# Mutations in a nanobody directed against KhpA

A lone histidine sits in a short, glycine-flanked loop between two helices of KhpA, an RNA-binding protein from Actinomycetota. This loop, the helices and the neighbouring strands formed the site of a designed nanobody. The structures described here were computed, and every verdict rested on a predicted assessment of the interface, with no affinity measured.

Target sequence: MRMDTAETIGTDQAASSMPSDKVADLVEYIVCGLVDDEDAVALDVTDSASDTLIEVSCAEQDAGRIIGRHGRTIKAIRTLARALGQRVGTAVEVEVLG

Starting nanobody: EVQLLESGGGEVQPGGSLRLSCAASGFTLSSYVMSWYRQAPGKQREWVSVIIPDGETFYAESVKGRFTISRDNAKNTLYLQMSSLRAEDTAVYYCAKSNPDEYIGQPSGVDYWGQGTLVTVKP

This is the structural model for those sequences.
Amino acid sequence: MRMDTAETIGTDQAASSMPSDKVADLVEYIVCGLVDDEDAVALDVTDSASDTLIEVSCAEQDAGRIIGRHGRTIKAIRTLARALGQRVGTAVEVEVLG
Amino acid sequence: EVQLLESGGGEVQPGGSLRLSCAASGFTLSSYVMSWYRQAPGKQREWVSVIIPDGETFYAESVKGRFTISRDNAKNTLYLQMSSLRAEDTAVYYCAKSNPDEYIGQPSGVDYWGQGTLVTVKP
């Protein structure tokens, strides 16, 4: 069975499939589910050789929903983000800018 | 009884630094979510920074990189180190102890407020 994917390649867009892409998608999915103003959510992803910083911006009234009581929600987000990051080869930090 | 006593406010030139202190009594500061808020003339009180019991800190975007919240558990005191101050930082700054059952960053979730300390950044 022949797949027409033998063509390939350009791997020049492989940067769009960076390990951090999956982590950022996970974080965005969760955050957008938690906030009142989904349209104000933005992620700023900064990659380096082995680290990824994800900075989450949101409407001011939503920062507390992302952080959660006693920080429980952001800690849970970070736990999942770090676990996925480890699986895909990057050390992840997540910050909330409010 | 719970008390929060802020100090360290004053006048400073743009680009200057101040360190605010909040001496807490009546509770163990490190067991609670502690915050700084500020209120500029004619504006609503807004969240500036928070430290949670495990020591992690969070900042409003407008102050990130310029302000640092910290605490000294032996002195039961909360701090806000402010640097690179700008005219828009002029406000009364309040120390706040958050209700553990409320979301962080909302004034309605604060159990106790300090009296406030004025920071003026002169043009």

Residues are numbered sequentially along each chain, without an antibody numbering scheme. Each round was compared with the parent sequence, the best design up to that point.

## Round 1: D54Q+Y59L+I104V

The combination D54Q+Y59L+I104V was predicted to be deleterious. In the binder's CDR2, Asp54 had formed a salt bridge with target Lys75, while Tyr59 had grazed the target's terminal strand. In CDR3, Ile104 had rested against target Ile67. The variant could not be placed reliably. Loss of the acidic charge was a plausible cause, although it was not tested separately.

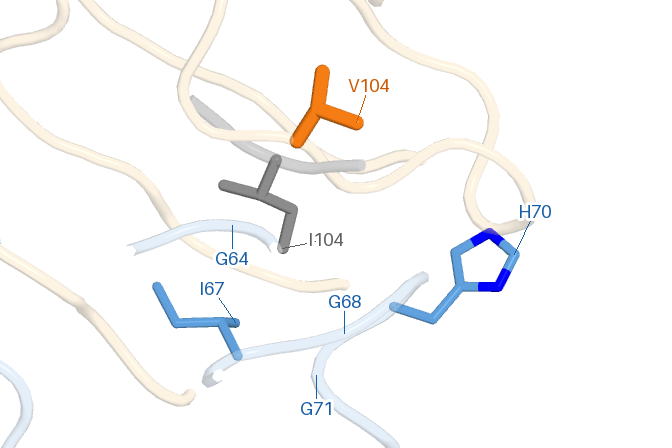
I104V overlaid on the parent's pose near target Gly64, Ile67 and His70, with the old side chain gray, the new one orange and target residues blue. Dashes in these pictures mark polar contacts in a single prediction; the text counts only contacts that most of the models share.

## Round 2: Q106R

Q106R, in CDR3, was expected to reduce affinity. The binder's glutamine had made a hydrogen bond to the backbone of target Gln61. Arginine can also donate hydrogen bonds, but is longer and positively charged. No dependable binding mode emerged, so the contacts did not explain the decline.

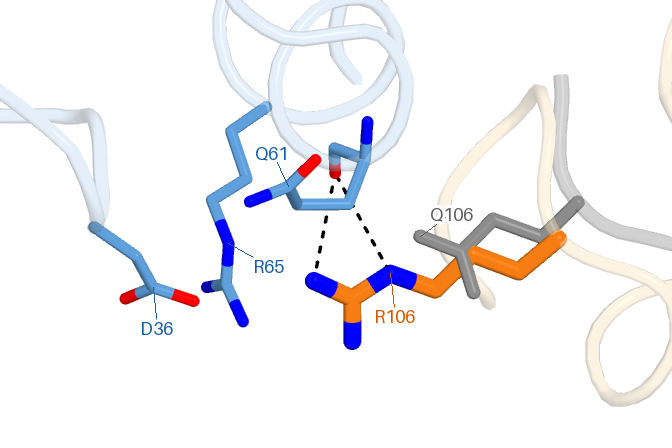
Q106R beside target Asp36, Gln61 and Arg65.

## Round 3: I52L+F58W+E102V

With I52L+F58W+E102V, the modelled interface deteriorated. In CDR2, Ile52 had lain against target His70, and Phe58 against target Ile67 and Ile74, whereas Glu102 of CDR3 had only brushed target Arg69. Altered branching or a larger ring may have disturbed the fit, but the variant's placement was uncertain and no single mutation could be blamed.

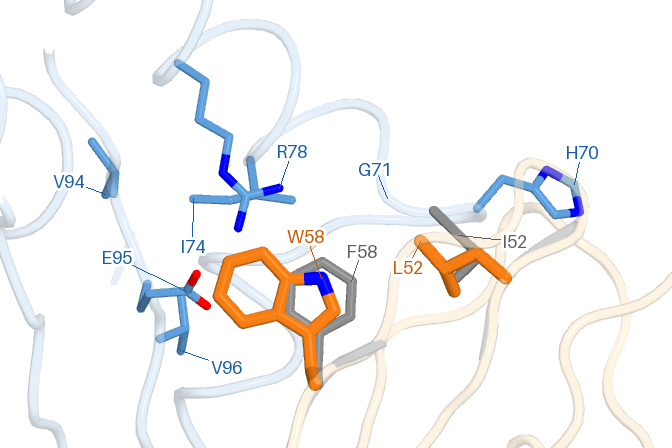
F58W and I52L superimposed on the parent's pose, near target His70, Ile74, Arg78 and Val96.

## Round 4: I104V

On its own, I104V was predicted to be neutral and was not retained. Valine preserves the branched, hydrophobic character of the isoleucine that had met target Ile67, with one carbon fewer. Its contacts could not be assigned reliably, but the result suggested that this shortening alone had not caused the decline in round 1.

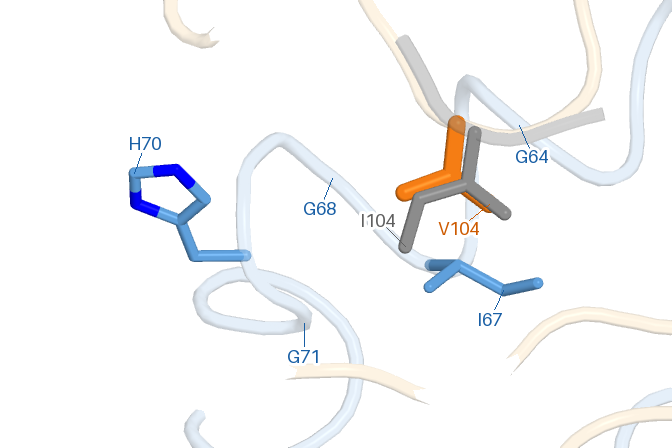
I104V with target Gly64, Ile67, Gly68, His70 and Gly71.

## Round 5: F58Q

The F58Q variant was expected to be a weaker binder. A polar amide replaced the CDR2 ring that had covered target Ile67 and Ile74. Although the new arrangement was unresolved, glutamine was probably a poor partner for these hydrocarbon side chains, which offer it no hydrogen bonds.

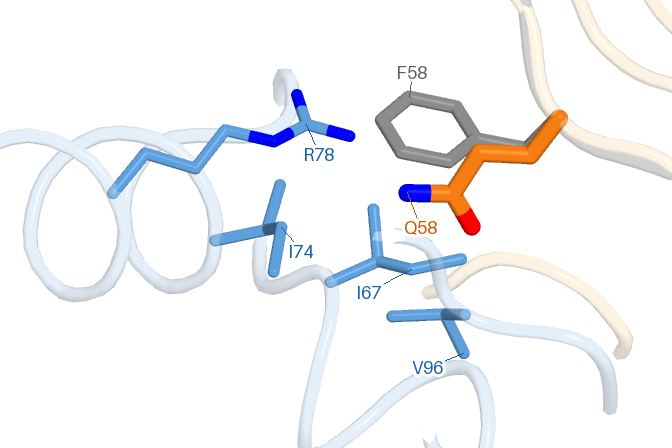
F58Q overlaid on the parent's pose, with target Ile67, Ile74, Arg78 and Val96.

## Round 6: P100S

P100S left predicted affinity essentially unchanged and was not adopted. Pro100, in CDR3, had been linked to target His70 by a backbone hydrogen bond, which need not depend on the side chain. That might explain the tolerance of serine, although the variant's position remained uncertain.

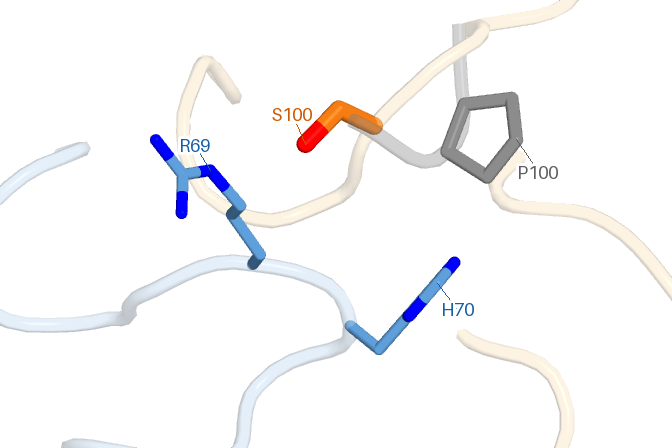
P100S superimposed on the parent's pose beside target Arg69 and His70.

## Round 7: E56D+Y103W+Q106T

E56D+Y103W+Q106T was expected to reduce affinity, so the starting design remained the parent sequence. Binder Glu56, in CDR2, had paired with target Arg78. In CDR3, Tyr103 had leaned on target Gly64 and Arg65, and Gln106 had bonded to the backbone of target Gln61. The shorter aspartate and threonine may have lacked reach, or tryptophan may have crowded the helix. There was no trustworthy structure to distinguish these possibilities.

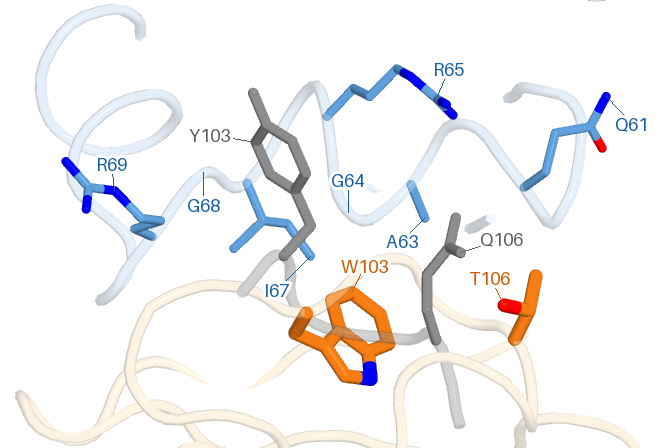
Y103W and Q106T near target Gln61, Gly64, Arg65 and Ile67.

## Round 8: P100S+D101A+Q106R

The CDR3 combination P100S+D101A+Q106R was predicted to be strongly beneficial and became the parent sequence. Binder Arg106 kept the hydrogen bond to the backbone of target Gln61, lay against that residue, and added salt bridges to target Asp36 and Asp62, despite the nearby positive charge of target Arg65. Binder positions 100 and 101, previously joined by backbone hydrogen bonds to target His70 and Arg69, now only skimmed that loop. Framework Trp47 also gained packing against target Glu60 and Gly98.

Individually, Q106R had been deleterious and P100S neutral in the predictions. Removing the proline and aspartate may have let CDR3 settle where arginine could reach the target's acids. D101A was never tested alone, however, so the gain belonged to the combination.

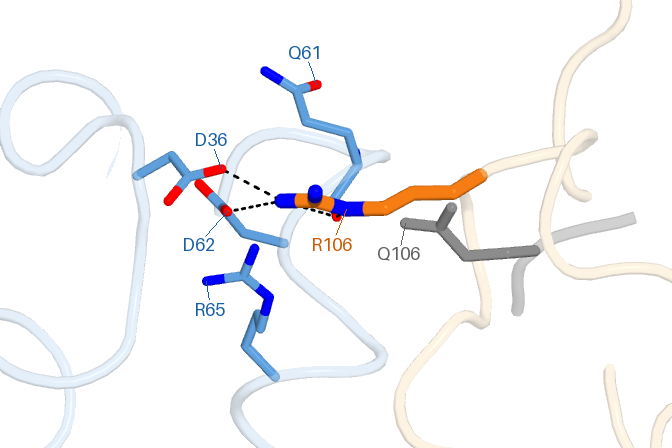
Q106R among target Asp36, Gln61, Asp62 and Arg65.

## Round 9: I104V

Repeated in this background, I104V was expected to enhance affinity and was carried forward. Binder Val104 preserved the isoleucine's main-chain hydrogen bond with target Gly64 and recovered packing against target Ile67, while binder Glu102 came to rest on target Arg69. Since the same mutation had been neutral in round 4, the smaller side chain apparently helped only within the altered CDR3.

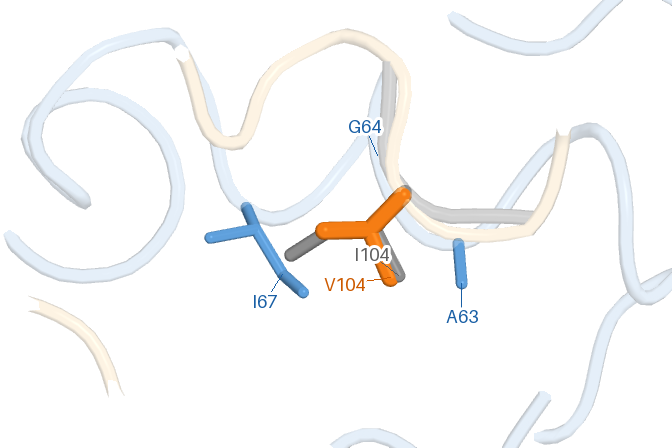
I104V beside target Ala63, Gly64 and Ile67.

## Round 10: P53E

The modelled interface improved with P53E, which entered the parent sequence. Pro53, in CDR2, had made no persistent contact, and the glutamate only just reached target His70. Meanwhile, binder Trp47 lost its packing against target Glu60, and target Arg69 lost both a main-chain hydrogen bond with binder Ala101 and packing with binder Glu102. These contacts did not explain the gain. An extra negative charge may have suited the basic surface around target Lys75 and Arg78, or removing proline may have relaxed CDR2.

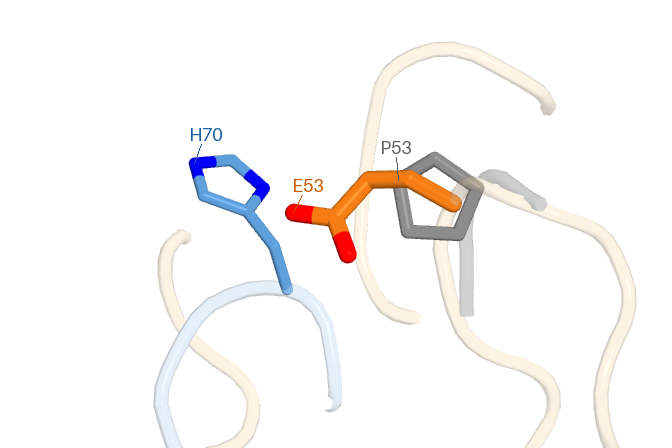
P53E next to target His70.

## Round 11: F58V

F58V was predicted to be strongly deleterious. The binder's phenylalanine had spanned target Ile67 and Ile74, whereas valine met target Ile67 and Val96. Renewed packing of binder Trp47 against target Glu60 did not compensate. Together with F58Q, this suggested that the position needed the breadth of a ring as well as hydrophobicity.

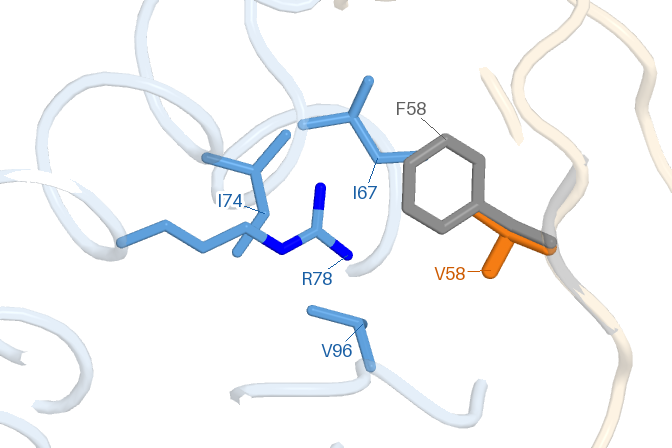
F58V with target Ile67, Ile74, Arg78 and Val96.

## Round 12: G105A

G105A was expected to reduce affinity sharply. Gly105, in CDR3, had lightly touched target Glu60 and Gln61, and alanine made similarly faint contact with target Glu60, Ala63 and Gly64. However, neighbouring binder Val104 lost its main-chain hydrogen bond with target Gly64, even as binder Glu53 gained a hydrogen bond to target His70. Glycine probably permitted a backbone conformation or close approach that even a methyl group obstructed.

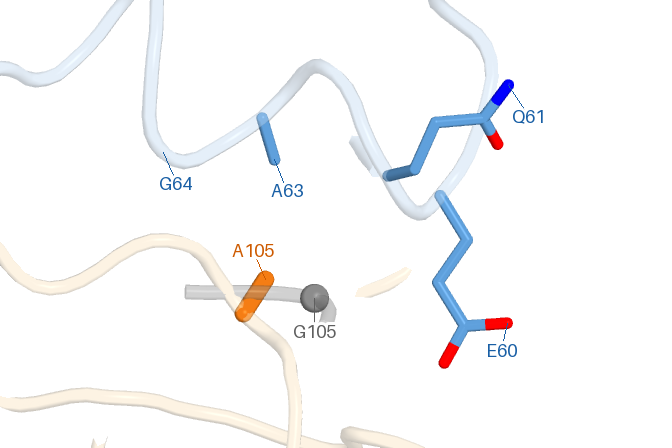
G105A near target Glu60, Gln61, Ala63 and Gly64.

## Round 13: Y59V

The prediction for Y59V was neutral, and the parent sequence kept its tyrosine. Either residue at this CDR2 position merely grazed target Val96, Leu97 and Gly98, consistent with a peripheral role. Binder Phe58 lost contact with target Ile74, and framework Lys64 lost its salt bridge to target Glu95, suggesting that neither interaction was indispensable. The loss of target Ile74 packing was therefore unlikely to be the whole explanation for round 11.

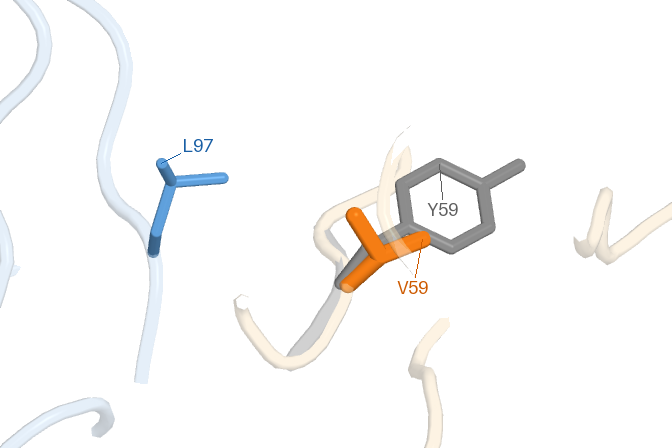
Y59V beside target Leu97.

## Round 14: E102R

The charge reversal E102R was expected to give a much weaker binder. Glu102, in CDR3, had sat against target Gly68, whereas arginine made only glancing contacts with target Gly64, Arg65, Gly68 and Arg69. The nanobody shifted, breaking the hydrogen bond between framework Glu61 and target Ser57 and separating binder Val104 from target Ile67. Repulsion from the target's arginines was a likely contributor.

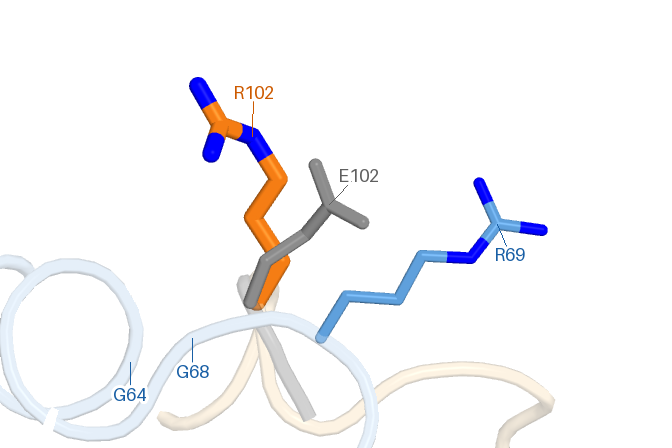
E102R with target Gly64, Gly68 and Arg69.

## Round 15: A101Y

With A101Y, the modelled interface deteriorated markedly. The small CDR3 alanine had lain lightly along target Gly64, Ile67, Gly68 and His70. Tyrosine pressed against target Arg69, and binder Glu53 gained packing and a hydrogen bond with target His70. In the framework, however, Trp47 parted from target Gly98, and Glu61 from target Ser57 and Leu97. Added bulk at the loop seemed to have loosened the binder's hold on the strands.

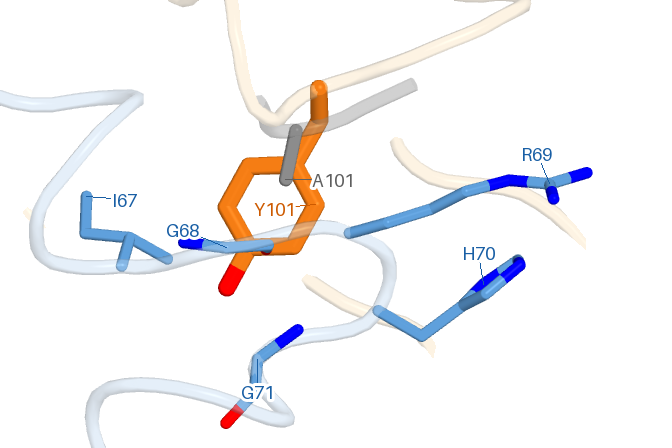
A101Y beside target Ile67, Gly68, Arg69, His70 and Gly71.

## Round 16: S98Q

S98Q was predicted to be neutral and was not kept. Neither serine nor glutamine at this CDR3 position maintained contact with the target, which probably explained why the longer polar side chain made little difference.

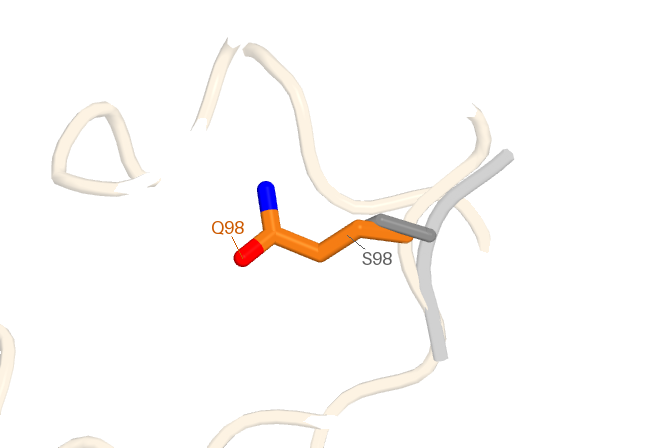
S98Q, with no target residue near enough to be drawn.

## The final design and the preferences of the site

The best design was that of round 10, which carried P53E+P100S+D101A+I104V+Q106R. Its interface was modelled with confidence, and it was expected to be a much stronger binder than the starting nanobody.

Final sequence: EVQLLESGGGEVQPGGSLRLSCAASGFTLSSYVMSWYRQAPGKQREWVSVIIEDGETFYAESVKGRFTISRDNAKNTLYLQMSSLRAEDTAVYYCAKSNSAEYVGRPSGVDYWGQGTLVTVKP

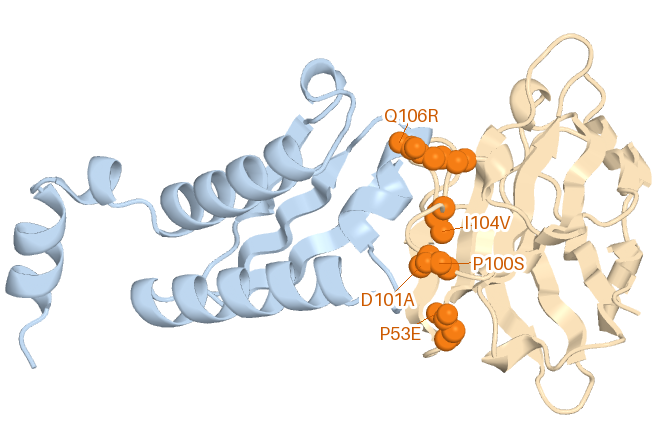
The final complex, with the target pale blue, the binder pale orange and the side chains that differ from the start as orange spheres.

The predictions favored a hydrophobic centre surrounded by complementary charges. At the centre, binder Phe58 covered target Ile67 and Ile74, while a compact binder Val104 met target Ile67 and bonded to the backbone of target Gly64. On one side, the acidic CDR2 residues Asp54 and Glu56 paired with target Lys75 and Arg78, although neither was mutated alone, and glutamate was preferred to proline at binder position 53. On the other, binder Arg106 engaged target Asp36 and Asp62, but was favored only in company with binder Ser100 and Ala101. Framework Trp47, Glu61 and Lys64, which were never varied, held the target's strands.

The predictions disfavored a small or polar residue at binder position 58, a bulky ring at 101, a positive charge at 102 and even alanine in place of Gly105. Binder positions 59 and 98 tolerated the single mutations tried. Light contact did not always mean freedom to mutate, since binder Ala101 and Gly105 appeared to serve the modelled interface by being small.